# A Nanobody Against a DUF424 Protein, One Step at a Time

The target is a small DUF424 domain-containing protein from the archaeal family Sulfolobaceae.

Target sequence: MKVSLNIIRREGYVFVNICEPELIGKTFKEGEVNLVINKEFYEGQEVSLDYAFSLLDEANVVSIVGNKIIEEAVKRGFLKEEGVISIQGVKFAQIYNM

Starting nanobody: QVQLVESGGGLVQAGGSLRLSCAASGFTRFFPGMAWYRQAPGKQRELVAAILGPGLLLYADFVKGRFTISRGNAKNTVYLQMNSLSVEDTAVYYCATGELLTSSERWSYWGQGTQVTVSS

The predicted pose of the binder on its target:
Amino acid sequence: MKVSLNIIRREGYVFVNICEPELIGKTFKEGEVNLVINKEFYEGQEVSLDYAFSLLDEANVVSIVGNKIIEEAVKRGFLKEEGVISIQGVKFAQIYNM
Amino acid sequence: QVQLVESGGGLVQAGGSLRLSCAASGFTRFFPGMAWYRQAPGKQRELVAAILGPGLLLYADFVKGRFTISRGNAKNTVYLQMNSLSVEDTAVYYCATGELLTSSERWSYWGQGTQVTVSS
């Protein structure tokens, strides 16, 4: 599958942001709140999932958004299910390599 | 010790703008989530906006695109840009953060708040 990969360097931190392309910039309403998937953080180069996963250890913070990506990351042991948050049916998680 | 300090509040006319800042200190690691809440006199504290992770933003419906939450640098400052303010936005605004963010987890650290007063 293809995913959006955006690498951001700020204040001495490296962020690797991985998102399913169809979710970028969308807003999901849940109750009295709206979840926004910020385009500036998640829009990047479309790459293979395997390439994106090869970069997980190179970042201080990895942010992963999308049900298919999260399910595969859990299956491969990069994430534990307990670290996955779901809002409006959209799953996301972070990995911290501090 | 962990401390959160809000600033940028004050008196502003309706239709005006304010930018709130939340400075965090005493943290030994990066926290994934930070939020703004508000409490008007006689009302319950309510969520205004949150960053749940890099680029994952949550806004209350009453914000209606008028407010923008952002992060100043990697670990220690969050802003709330408030535009098109109305009298209904008058409240004490609090920032909050926590180490773990799940559907059942509460924010662990809170600031003391900054007053925003919107005059007609």

The site consists mostly of strands. Target residues E32 to N38 offer exposed backbone for hydrogen bonding, beside a hydrophobic surface that includes L35, Y42, V65 and F92. The starting nanobody lays CDR2 along this edge, while CDR1 meets target F15, Y96 and M98. Numbering is sequential along each chain and follows no antibody scheme.

All structures here are modeled, so every effect on binding is a prediction rather than a measurement. Each step alters the current lead, the best nanobody so far, and is compared with it.

## Step 1: L100R

Q: What does L100R do in CDR3?

A: It is predicted to be deleterious. L100 has no stable target contact, and the arginine variant cannot be placed reliably, so contacts offer no explanation.

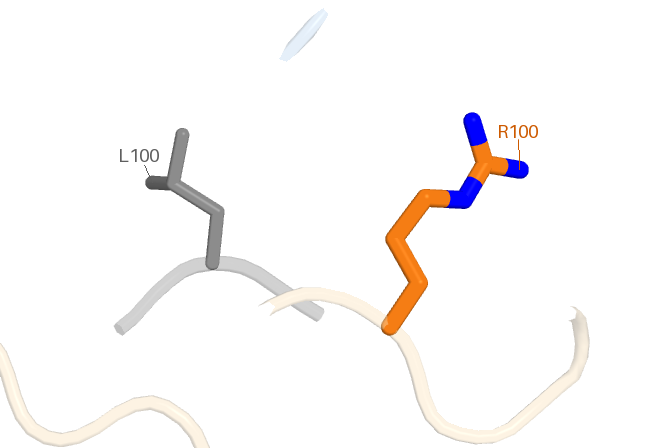
L100R overlaid on the earlier pose, with the old side chain gray and the new one orange; target residues, blue in close-ups, are too distant to appear. These views use one predicted model apiece and draw its polar contacts as dashes; the description keeps to bonds found in a majority of the models.

## Step 2: L57G

Q: How does L57G in CDR2 fare?

A: It underperforms in silico. L57 shares a backbone hydrogen bond with target V36, whereas the variant's binding mode is uncertain. Glycine could make the same bond, but its flexibility may loosen the pairing.

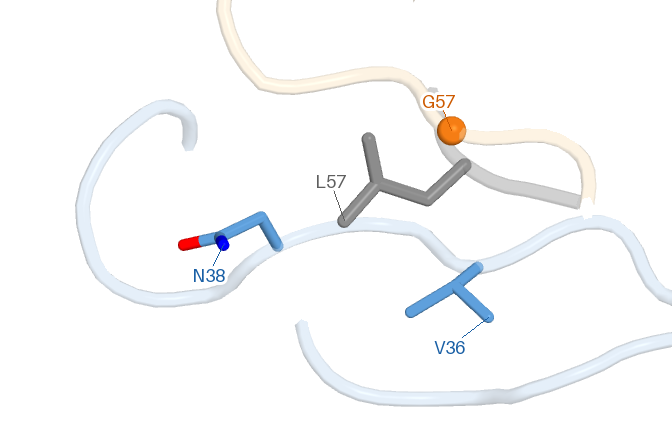
L57G beside target V36 and N38.

## Step 3: L52Q

Q: What about L52Q, also in CDR2?

A: Affinity is expected to fall. L52 rests against target F92, and with glutamine no dependable complex emerges. A polar amide probably suits that aromatic surface less well.

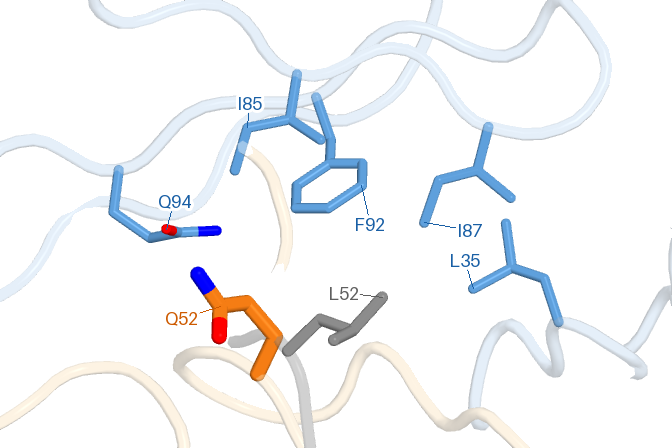
L52Q overlaid on the earlier pose, near target L35, I87 and F92.

## Step 4: L52H and Y59N

Q: What happens when L52H is paired with Y59N?

A: The pair is predicted to be deleterious. In the lead, L52 meets target F92, while Y59 lies against target V36 and pairs with the backbone of target N34. The variant's placement is unclear. Both substitutions may cost hydrophobic packing, but their effects cannot be separated.

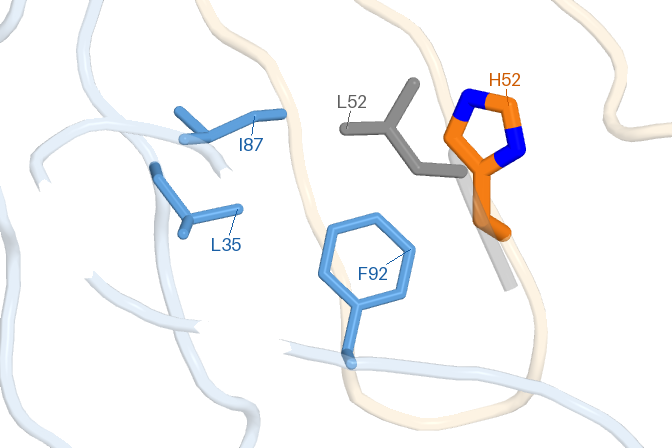
L52H overlaid on the earlier pose, near target L35, I87 and F92.

## Step 5: G55R

Q: How does G55R affect the design?

A: It is expected to reduce affinity sharply. G55 in CDR2 bonds to the backbone of target N38, and the variant finds no convincing fit. This position may lack room for a side chain, or need a backbone shape that favors glycine.

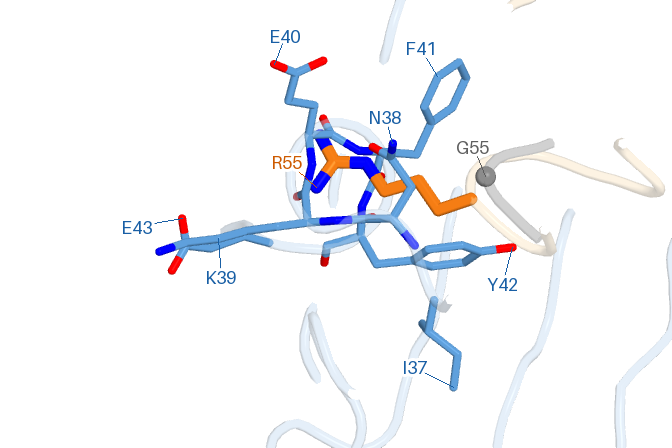
G55R overlaid on the earlier pose, beside target I37 through E43.

## Step 6: P32L and G55L

Q: What comes of combining P32L and G55L?

A: The combination underperforms in silico. The lead's P32 touches target Y96 and its G55 bonds to target N38, but the variant's contacts are uncertain. A preference for glycine at 55 would fit, although P32L may contribute.

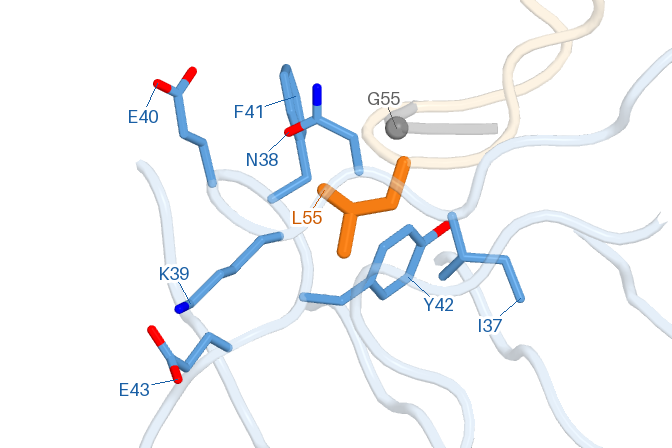
G55L overlaid on the earlier pose, near target N38, F41 and Y42.

## Step 7: L56F

Q: What is the effect of L56F?

A: The substitution is predicted to be deleterious. L56 in CDR2 nestles among target I37, Y42, V65 and F92, while phenylalanine yields no reliable arrangement. Its rigid ring may be too large for this pocket.

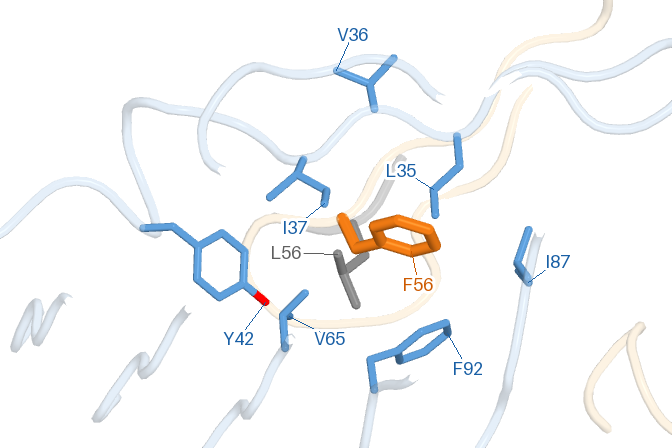
L56F overlaid on the earlier pose, among target I37, Y42, V65 and F92.

## Step 8: E105L

Q: How does E105L in CDR3 compare?

A: It outperforms in silico and becomes the current lead. E105 has no lasting target contact, while leucine grazes target I87. A nonpolar side chain plausibly suits that neighbor better than a charge, though the contact is slight.

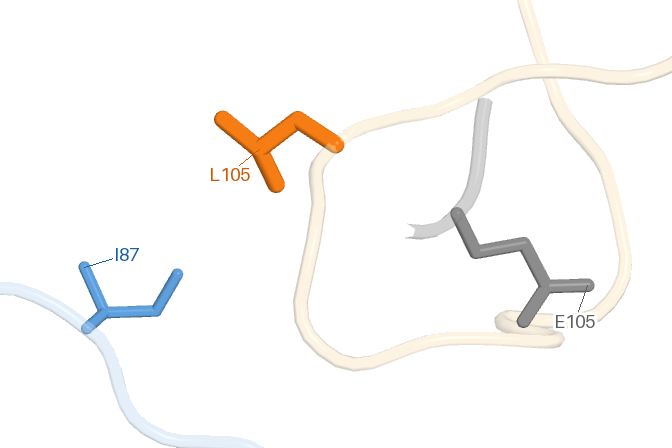
E105L near target I87, with the old binder overlaid on the new pose.

## Step 9: F30S

Q: What does F30S do in CDR1?

A: It is predicted to be neutral, and the lead stands. F30 now lies against target Y13, Y96 and M98. Serine keeps only the Y13 contact but adds a hydrogen bond to it, which may compensate.

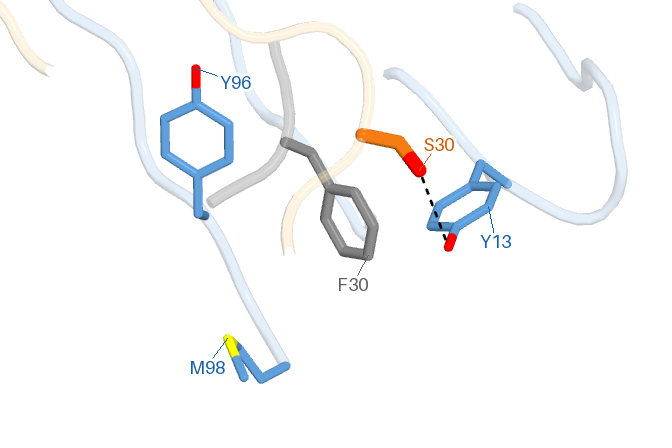
F30S with target Y13, Y96 and M98.

## Step 10: G53L

Q: How does G53L in CDR2 fare?

A: Predicted affinity is about the same, so glycine stays. G53 only brushes target Q94, whereas leucine reaches target S63, F92 and Q94. Binder S103 also gains a hydrogen bond to the backbone of target S86. These extra contacts bring no evident advantage.

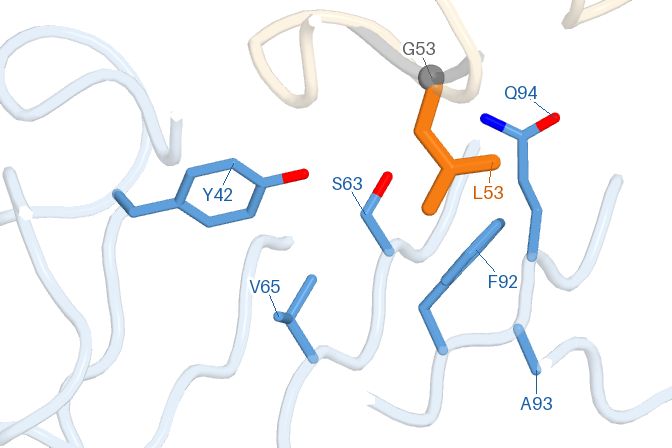
G53L with target S63, F92 and Q94.

## Step 11: L100R

Q: What does L100R do in the lead carrying E105L?

A: It is expected to enhance affinity greatly, and it is carried forward. Here L100 sits against target I85. Arginine makes no stable contact, but binder L101 now meets target I85 and F92, and binder P54 reaches target Q94.

The benefit may therefore be indirect, through a rearranged CDR3. The same substitution underperforms in step 1, so its effect appears to depend on E105L.

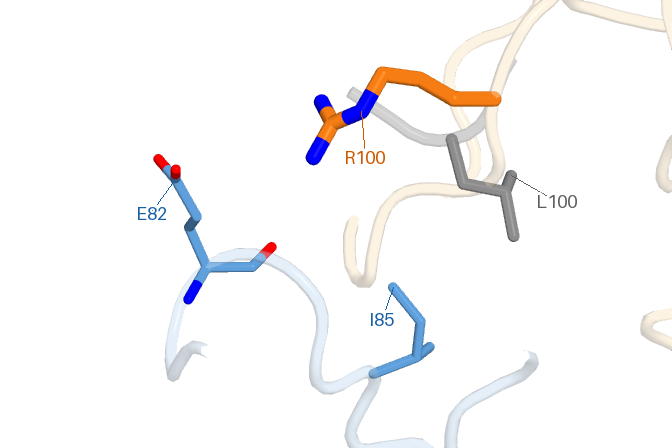
L100R with target E82 and I85.

## Step 12: R29F and P32L

Q: What follows from R29F with P32L in CDR1?

A: Together they are predicted to be deleterious. R29 leans on target Y96, whereas F29 has no steady partner and L32 only skims that tyrosine. Binder F30 also loses target M98, and binder P54 loses target Q94. Looser packing may be the cause, but neither substitution is isolated.

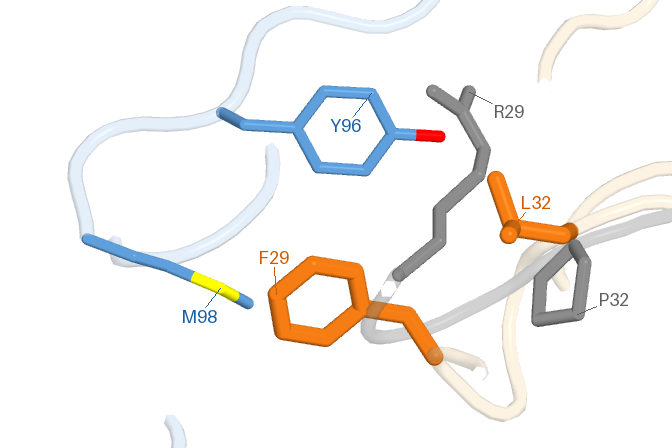
R29F and P32L near target Y96 and M98, with the old binder overlaid on the new pose.

## Step 13: R29Y and L58F

Q: How do R29Y and L58F perform together?

A: They underperform by a wide margin in silico. Position 29 trades target Y96 for a faint touch on target Y13. F58 keeps leucine's contacts with target V33 and L35 and adds I87 and F92.

Despite some gains elsewhere, binder P54 loses target Q94 and its hydrogen bond to target Y42, while binder L101 loses target I85. The larger ring at 58 may displace its neighbors, though R29Y could also be responsible.

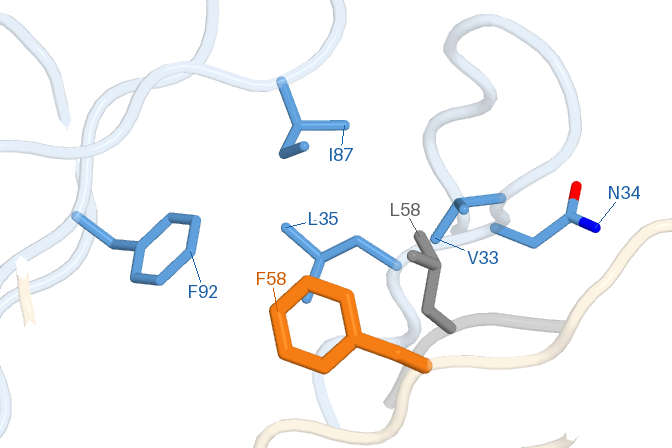
L58F with target V33, L35, I87 and F92.

## Step 14: F30G

Q: What is the effect of F30G?

A: It is expected to reduce affinity. In this lead, F30 contacts target Y13, V61, Y96 and M98, while glycine scarcely reaches Y96. Serine holds on to Y13 and is neutral in step 9, so losing CDR1's contact with that tyrosine may be what matters.

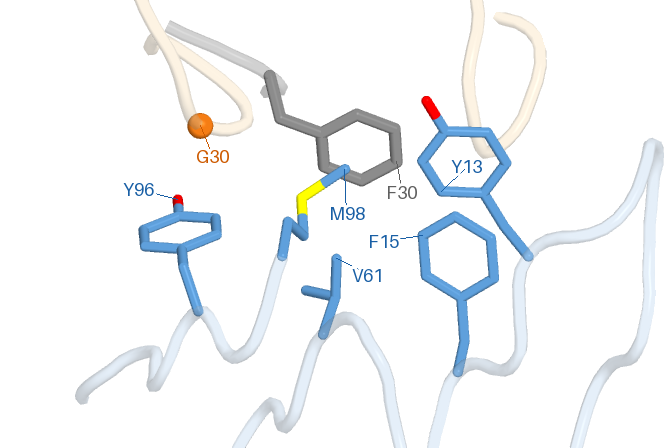
F30G with target Y13, V61, Y96 and M98.

## Step 15: S103N

Q: What about S103N in CDR3?

A: This variant underperforms in silico. Both residues hydrogen-bond to the backbone of target S86, and asparagine adds packing against target I85. Binder P54 loses target Q94, but the contacts give no clear explanation.

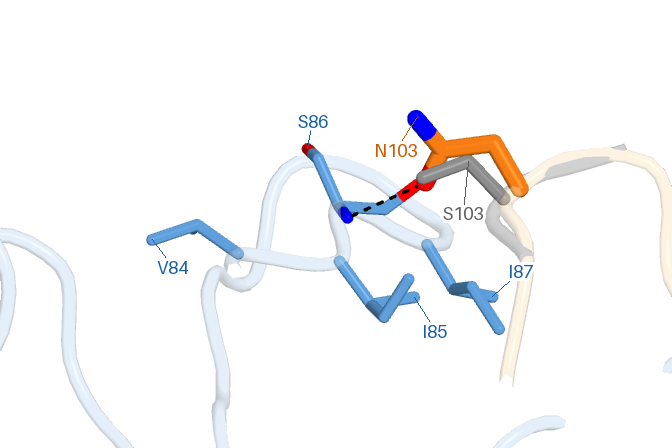
S103N beside target V84 through I87.

## Step 16: G33P

Q: How does G33P in CDR1 compare?

A: It is predicted to be neutral, leaving the lead unchanged. Neither residue steadily engages the target, although binder F31 gains a contact with target Y13. Proline may be reshaping the loop.

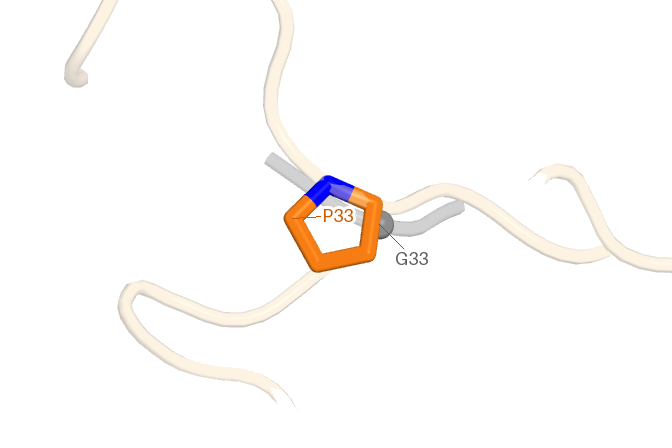
G33P, with no target residue close enough to draw.

## Step 17: R29W and L56W

Q: What happens with R29W and L56W?

A: The pair is predicted to be strongly deleterious. In the lead, R29 meets target Y96 and L56 sits among target Y42, V65 and F92. The variant has no trustworthy placement. Crowding at 56 would agree with L56F, but R29W may share the cost.

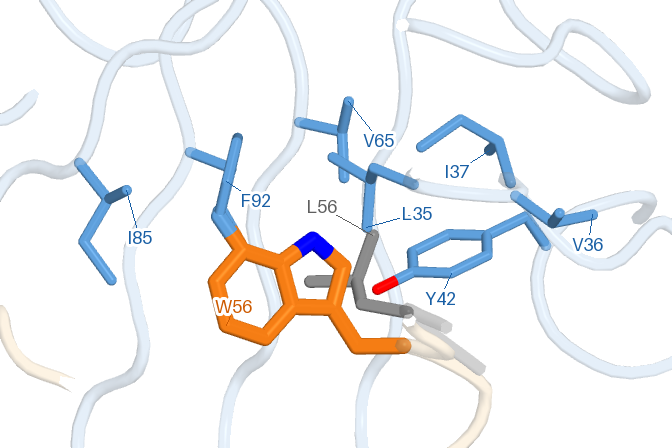
L56W with target I37, Y42, V65 and F92.

## Step 18: F30G and G33P

Q: What do F30G and G33P do together?

A: They are predicted to be beneficial, and both enter the lead. G30 gives up phenylalanine's broad packing for a light touch on target Y96. P33, like G33, has no stable target contact, but binder F31 again picks up target Y13.

On the same lead, F30G alone underperforms and G33P alone is neutral, so the gain belongs to the combination. Proline may position F31 while glycine lets the loop relax around it.

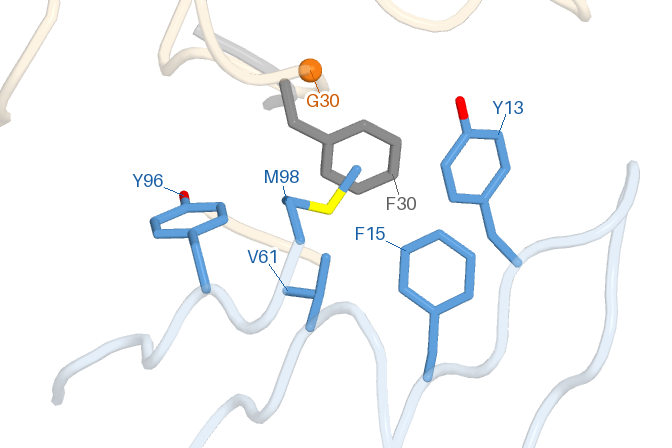
F30G with target Y13, F15, V61, Y96 and M98.

## The final design: F30G, G33P, L100R and E105L

The lead from step 18 is the best overall and far outperforms the starting nanobody in silico, with a confidently predicted interface.

Final sequence: QVQLVESGGGLVQAGGSLRLSCAASGFTRGFPPMAWYRQAPGKQRELVAAILGPGLLLYADFVKGRFTISRGNAKNTVYLQMNSLSVEDTAVYYCATGERLTSSLRWSYWGQGTQVTVSS

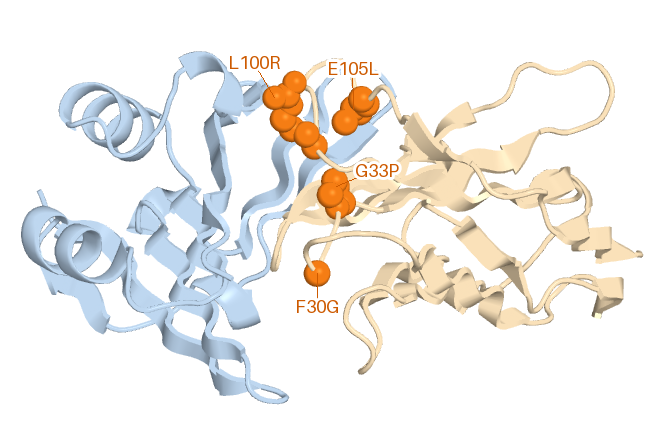
The final complex, with the target pale blue, the binder pale orange and the side chains that differ from the start as orange spheres.

## What this target wants from a binder

The predictions favor backbone pairing along the target's exposed edge, where binder G55, L57, Y59 and D61 bond to target N38, V36, N34 and E32, respectively. Medium-sized hydrophobic side chains fill in alongside: L52 against target F92, L56 among target Y42, V65 and F92, and L58 against target V33 and L35.

In CDR3, the models favor L101 and L105 covering target I85, F92 and I87, with a small S103 bonding to target S86. R100 helps only with L105 present. In CDR1, they favor R29 against target Y96 and an aromatic F31 against target Y13 and F15, supported by G30 and P33 together.

The predictions argue against bulky side chains at binder position 55, aromatic rings at 56, polar residues at 52 and glycine at 57. Aromatics at 29 and 58 are also suspect, though they appear only in paired substitutions. Extra contacts alone do not ensure better predicted affinity, and a loop substitution is best judged together with its neighbors.